Engineer: The target is Csm2, a type III-A CRISPR-associated protein from Sutterellaceae: MANNTTSYASSALPKISLESDSSELYADTAEEAARCCRSTKCNKQAQLRRFYDELVMWHEKVFNKQTAEEQEKCFRELLPFIQMMRAKAAYAQSRDLIDQNFRDLFNNLIREVKSPKTLHAAKLFFEAFLGFEKYFESLNKRN

The starting design is an antibody Fv, with heavy (HC) and light (LC) chains each numbered sequentially: VH: EVQLVESGGGLIQPGGSLRLSCAASGLDLEGRRLHWVRQAPGKGLEWVSVLAPNGTPYYADSVKGRFTISRNNSKNTLYLQMNSLRAEDTAIYYCARHRLLSLRSWGQGTLVTVSS VL: DIQMTQSPSSVSASVGDRVTITCRASQGIGKYLAWYQQKPGKAPQLLIYAADKLHSGVPPRFSGSGSGTDFTLTITSLQPEDFASYYCQQTYEYPPATFGGGTKVEIK

How does it sit?

Analyst: All structures and binding effects here are predictions, not measurements. HC arginines face an acidic helical stretch of the target: Glu24, Asp28, Glu31 and Glu32. HC Leu100 and Leu101 lie against target Phe132 and Phe136, while the LC gathers around target Arg35, Arg38, Leu139 and Asn140. This design is the current lead.

Engineer: What does histidine in place of LC Tyr32 do?

Analyst: It comes out behind in the prediction. This CDR-L1 tyrosine hydrogen-bonds to target Arg38 and Asn140 and rests against Leu139. Histidine gives no reliable pose, so I can only infer that its smaller, polar ring suits the spot poorly.

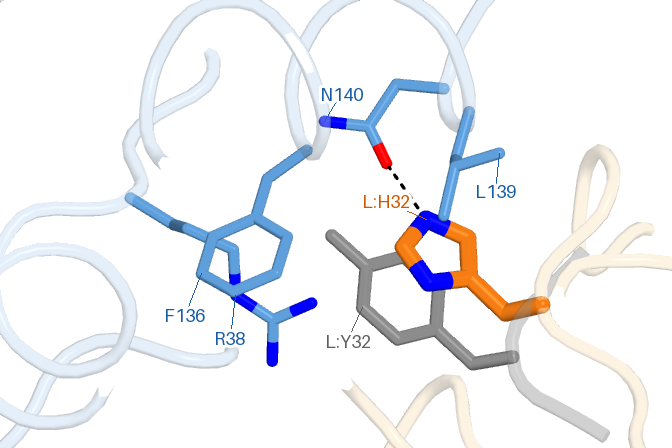
Histidine in place of LC Tyr32 near target Arg38, Leu139 and Asn140, with the old side chain gray, the new orange and target residues blue. These views use one predicted model apiece and draw its polar contacts as dashes; the discussion ignores those that don't recur across predictions.

Engineer: And tryptophan in place of LC Ala97?

Analyst: That is less likely to bind, by the model. The CDR-L3 alanine has no consistent contact with the target, and the variant's placement is uncertain. Bulk may disturb the loop, but the contacts offer no explanation.

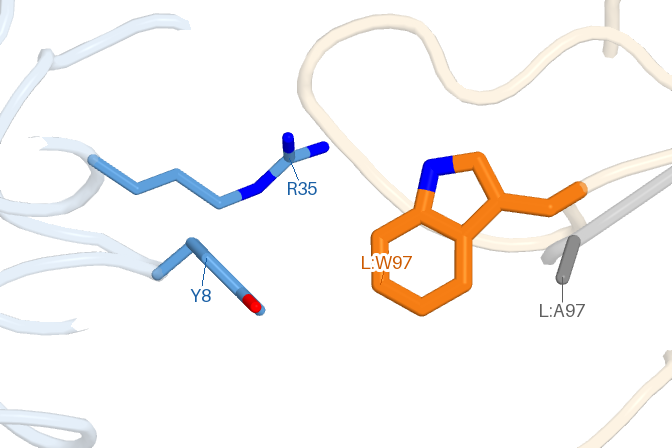
Tryptophan in place of LC Ala97, with target Tyr8 and Arg35.

Engineer: How does histidine in place of HC Pro53 fare?

Analyst: The prediction puts it behind. Proline in CDR-H2 nestles against target Pro14 and Glu32, while histidine yields no dependable arrangement. A flat, polar ring may fit badly where an aliphatic side chain sits.

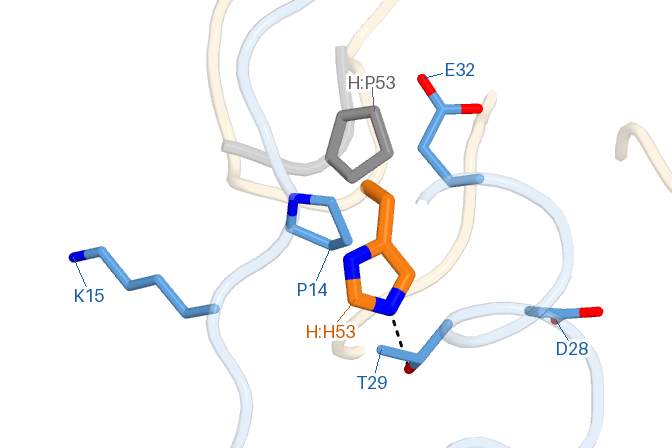
Histidine in place of HC Pro53, with target Pro14, Asp28 and Glu32.

Engineer: What about valine in place of LC Glu93?

Analyst: It comes out about level in the prediction. The CDR-L3 glutamate only grazes target Ser7, and valine only brushes Tyr8, Arg35 and Arg38, which suggests a peripheral position. HC Asn54 gains a hydrogen bond to the target's Leu13 backbone, but the swap is not kept.

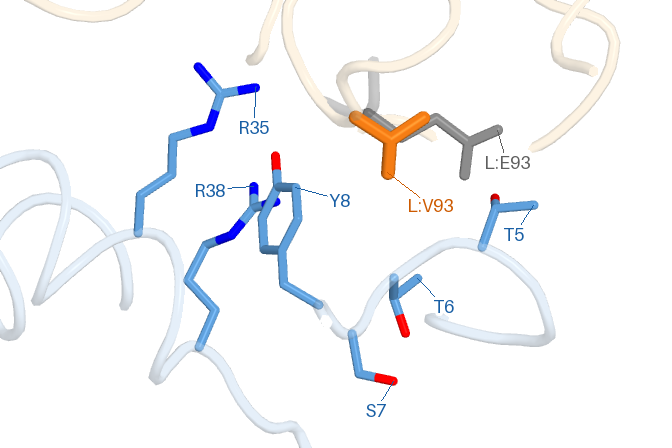
Valine in place of LC Glu93, with target Ser7, Tyr8, Arg35 and Arg38.

Engineer: Suppose we have tryptophan in place of LC Tyr32.

Analyst: By the model, binding becomes less likely. No trustworthy pose emerges to replace tyrosine's contacts with target Arg38, Leu139 and Asn140. Tryptophan is still aromatic, but its fused rings may be too broad for this space.

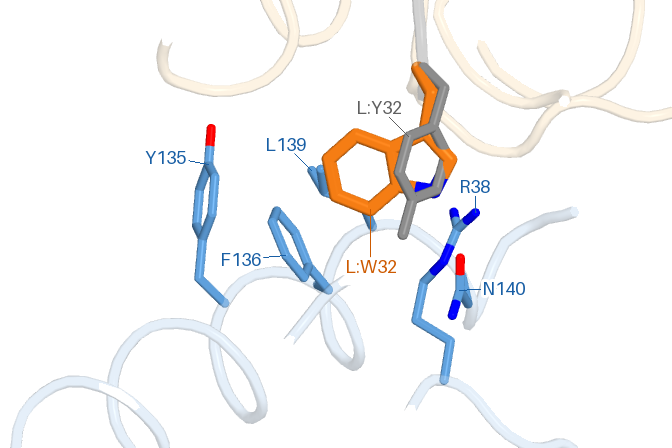
Tryptophan in place of LC Tyr32, laid onto the earlier pose, with target Arg38, Leu139 and Asn140.

Engineer: This round pairs arginine in place of HC Leu101 with leucine in place of LC Tyr94.

Analyst: The pair falls behind in the prediction. HC Leu101 touches target Phe136 and bonds to Glu31 through its backbone, while LC Tyr94 hydrogen-bonds to target Arg35. The variant cannot be placed reliably. A charge beside a greasy ring or the missing tyrosine could each hurt, and neither is isolated.

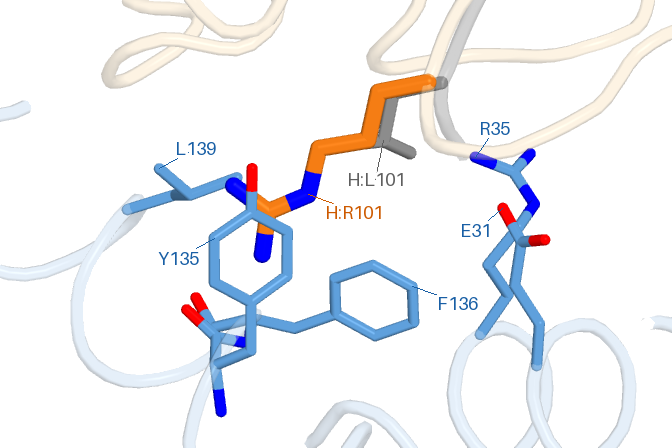
Arginine in place of HC Leu101, laid onto the earlier pose, with target Glu31, Arg35 and Phe136.

Engineer: What happens with aspartate in place of LC Tyr32?

Analyst: It is less likely to bind, by the model, and its pose is unresolved. An acid might seem a natural partner for target Arg38, but aspartate is short and charged, probably a poor substitute for a ring against target Leu139.

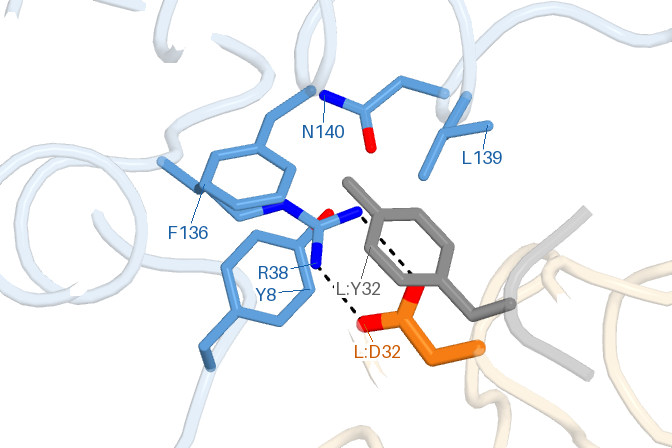
Aspartate in place of LC Tyr32, with target Arg38, Leu139 and Asn140.

Engineer: Take arginine in place of LC Gly30 together with leucine in place of LC Tyr32.

Analyst: Together they come out behind in the prediction, with no firm placement. The glycine only skims target Leu139, so arginine adds bulk at the edge, while leucine stays hydrophobic but gives up the flat ring. Either could be responsible.

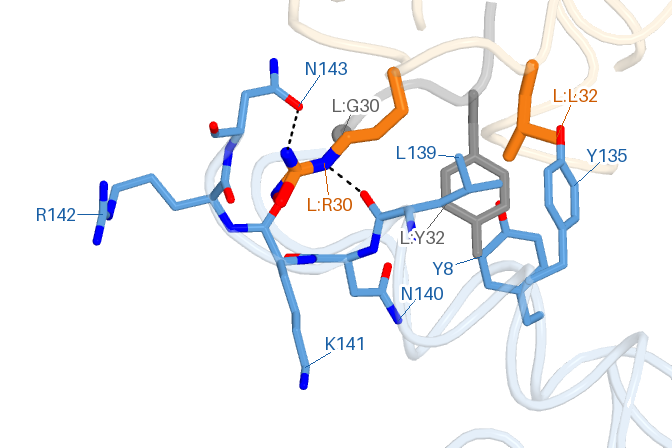
Arginine in place of LC Gly30 and leucine in place of LC Tyr32, with target Leu139, Asn140 and Arg142.

Engineer: How about tyrosine in place of HC Arg32, plus tryptophan in place of LC Tyr32?

Analyst: The model makes that less likely to bind. HC Arg32, in CDR-H1, forms salt bridges with target Glu24 and Asp28, and the variant's contacts are unknown. The tryptophan already falls behind alone, so this says little about the HC tyrosine.

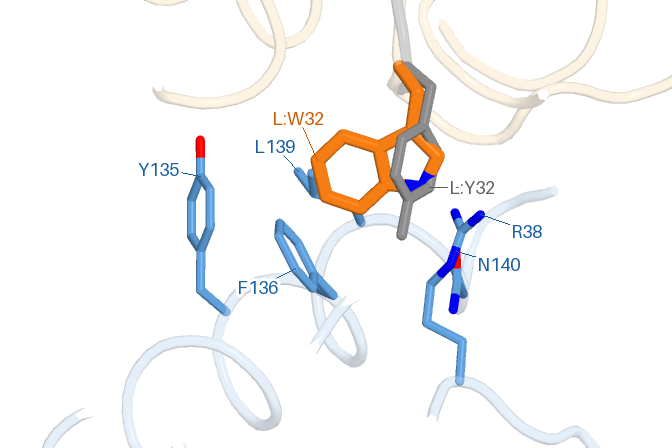
Tryptophan in place of LC Tyr32, laid onto the earlier pose, with target Arg38, Phe136 and Leu139.

Engineer: And arginine in place of HC Leu100?

Analyst: It lands behind in the prediction. This CDR-H3 leucine leans on target Phe132 and bonds to Glu31 through its backbone. Arginine gives no convincing pose, which suggests that hydrophobic contact matters more here than an opposite charge near the glutamate.

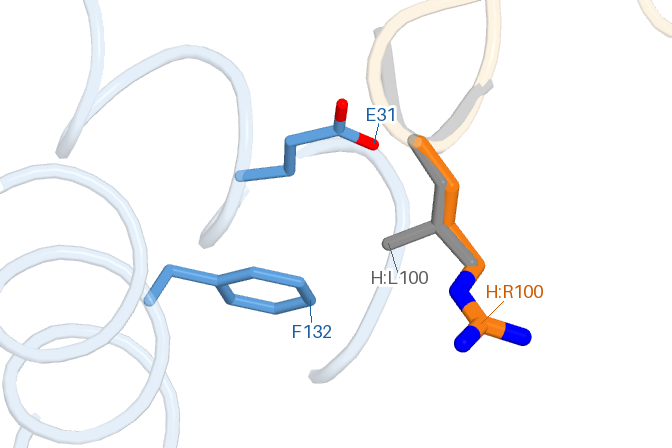
Arginine in place of HC Leu100, laid onto the earlier pose, with target Glu31 and Phe132.

Engineer: What does glutamate in place of HC Arg97 give?

Analyst: A design less likely to bind, by the model. The CDR-H3 arginine forms a salt bridge with target Asp28. The variant has no settled pose, but reversing the charge plausibly brings repulsion from that acidic helix.

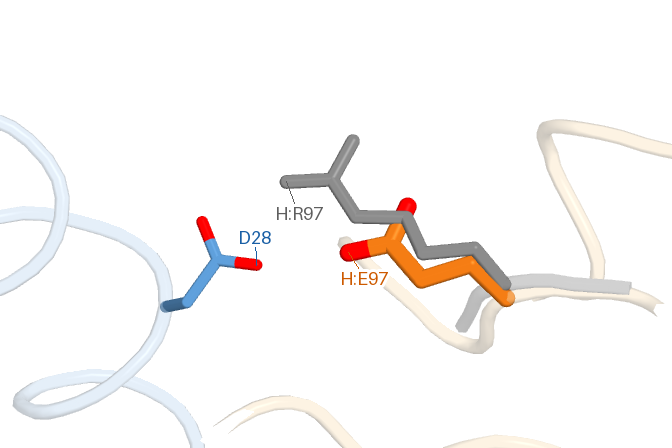
Glutamate in place of HC Arg97, laid onto the earlier pose, with target Asp28.

Engineer: Now phenylalanine in place of LC Gly30?

Analyst: In the prediction, it comes out behind, with its placement in doubt. Glycine's faint contact with target Leu139 doesn't explain that. Since the earlier arginine is also large, CDR-L1 may need a small or flexible residue here.

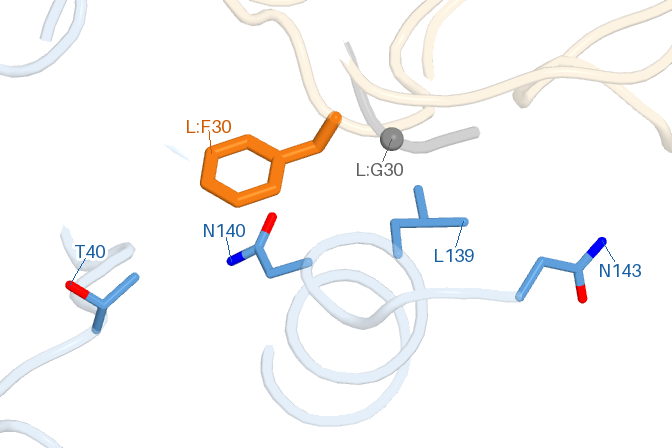
Phenylalanine in place of LC Gly30, with target Leu139, Asn140 and Asn143.

Engineer: What of serine in place of HC Arg32 with isoleucine in place of LC Lys31?

Analyst: That combination is less likely to bind, by the model. HC Arg32 reaches target Glu24 and Asp28, and LC Lys31 lies along target Leu139, their backbones hydrogen-bonded. Serine may be too short, or branched isoleucine may distort the loop. Without a credible pose or separate swaps, I can't say which.

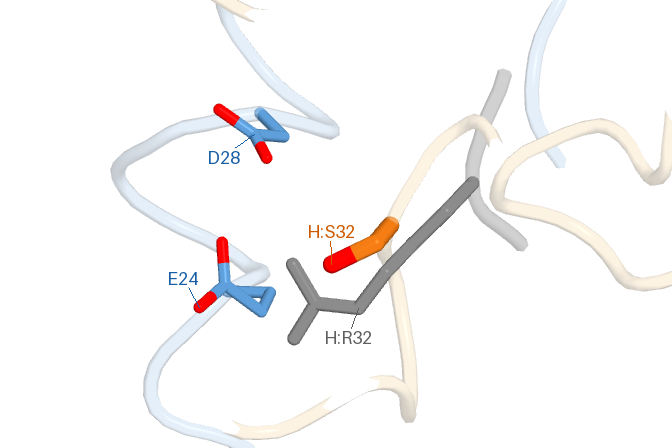
Serine in place of HC Arg32, with target Glu24 and Asp28.

Engineer: And glycine in place of HC Arg33?

Analyst: The prediction has it behind, with no clear pose. This CDR-H1 arginine forms a salt bridge with target Glu32, though it also sits near the like-charged target Arg35. Losing the bridge and loosening the backbone probably outweigh any relief from repulsion.

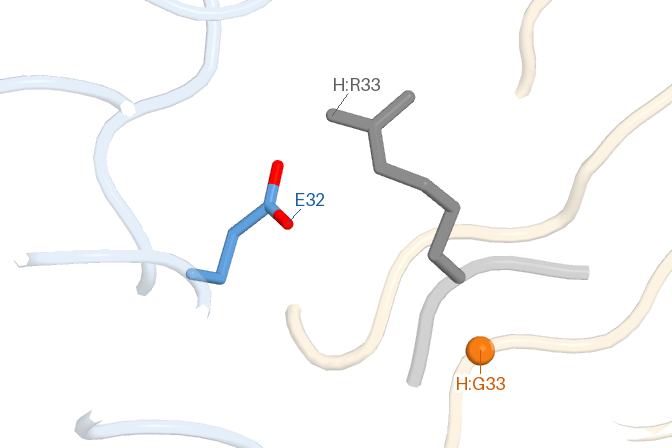
Glycine in place of HC Arg33, with target Glu32.

Engineer: How does isoleucine in place of HC Pro53 do?

Analyst: It comes out ahead in the prediction and becomes the current lead. Isoleucine keeps proline's contacts with target Pro14 and Glu32 and also reaches Asp28, while HC Asn54 gains a hydrogen bond to the target's Leu13 backbone. Given the histidine result, I infer that a branched aliphatic group fills this space better than a polar ring.

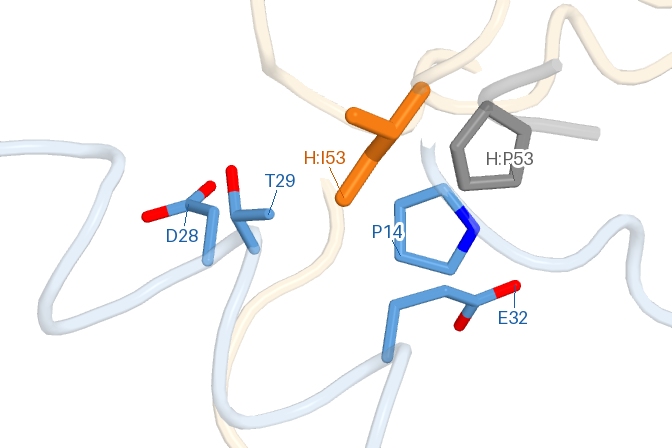
Isoleucine in place of HC Pro53, with target Pro14, Asp28 and Glu32.

Engineer: On that design, what about phenylalanine in place of LC Tyr32?

Analyst: It is far more likely to bind, by the model, and takes over as the current lead. The hydrogen bonds to target Arg38 and Asn140 disappear, and the ring lies against Phe136 and Leu139. HC Ala52 also picks up contact with target Ala12. Without its hydroxyl, the ring seems free to settle onto the hydrophobic patch. Histidine and aspartate are presumably too polar for that, tryptophan too large, and leucine is never seen alone.

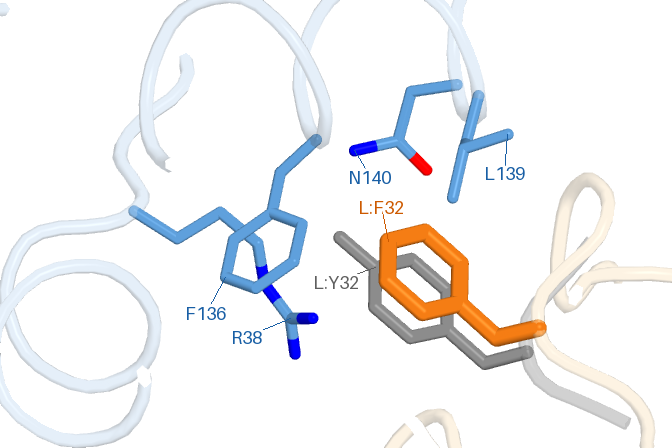
Phenylalanine in place of LC Tyr32, with target Arg38, Phe136, Leu139 and Asn140.

Engineer: Then asparagine in place of HC Gly31, with tyrosine in place of HC Arg32?

Analyst: The pair comes out far ahead of the current lead in the prediction, and both swaps are kept. Asparagine presses against target Glu24, which glycine only grazes. Tyrosine gives up arginine's salt bridges, but hydrogen-bonds to Glu24 and lies across it and Asp28.

Elsewhere, HC Arg99 forms a salt bridge with target Asp28 as HC Arg97 loses its own. HC Ile53 gains a backbone hydrogen bond to target Glu32, and LC Tyr94 loses a hydrogen bond to that residue. Close fit seems able to replace charge pairing here, though neither swap can be credited alone.

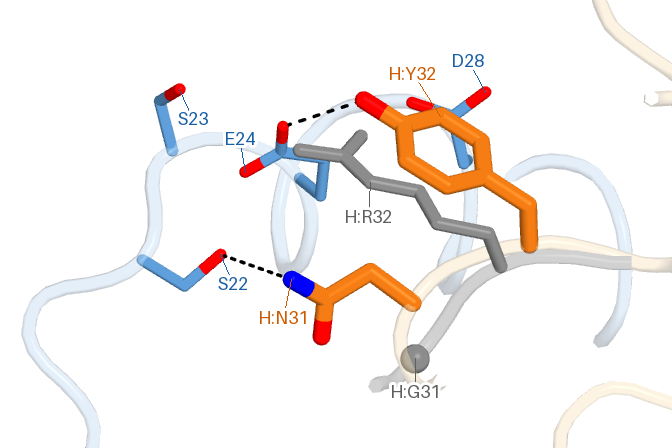
Asparagine in place of HC Gly31 and tyrosine in place of HC Arg32, with target Glu24 and Asp28.

Engineer: Which design is best overall?

Analyst: That one, carrying HC Asn31, Tyr32 and Ile53 with LC Phe32. It is far more likely to bind than the start, by the model, and its predicted interface is confident: VH: EVQLVESGGGLIQPGGSLRLSCAASGLDLENYRLHWVRQAPGKGLEWVSVLAINGTPYYADSVKGRFTISRNNSKNTLYLQMNSLRAEDTAIYYCARHRLLSLRSWGQGTLVTVSS VL: DIQMTQSPSSVSASVGDRVTITCRASQGIGKFLAWYQQKPGKAPQLLIYAADKLHSGVPPRFSGSGSGTDFTLTITSLQPEDFASYYCQQTYEYPPATFGGGTKVEIK

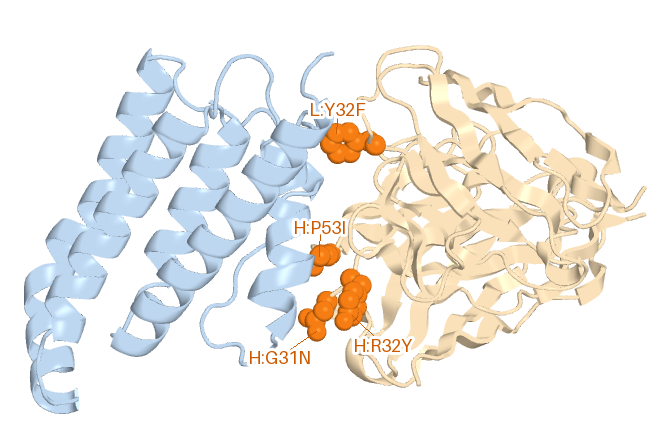
The final complex, target pale blue and binder pale orange, with side chains that differ from the start as orange spheres.

Engineer: So what does this target want from a binder?

Analyst: The predictions favor hydrophobic side chains facing target Phe132, Phe136 and Leu139, above all phenylalanine at LC 32, with leucines retained at HC 100 and 101. Along the acidic helix, they favor asparagine and tyrosine together at HC 31 and 32, arginines at HC 33 and 99 for target Glu32 and Asp28, and CDR-H3 backbone hydrogen bonds to target Glu31. HC 53 suits an aliphatic residue such as isoleucine, while HC Asn54, Thr56 and Tyr58 supply hydrogen bonds around target Ser11 to Leu13.

They disfavor polar or oversized replacements at LC 32, bulk at LC 30 and 97, histidine at HC 53, arginine at HC 100, an acid at HC 97, and stripping the side chain from HC 33.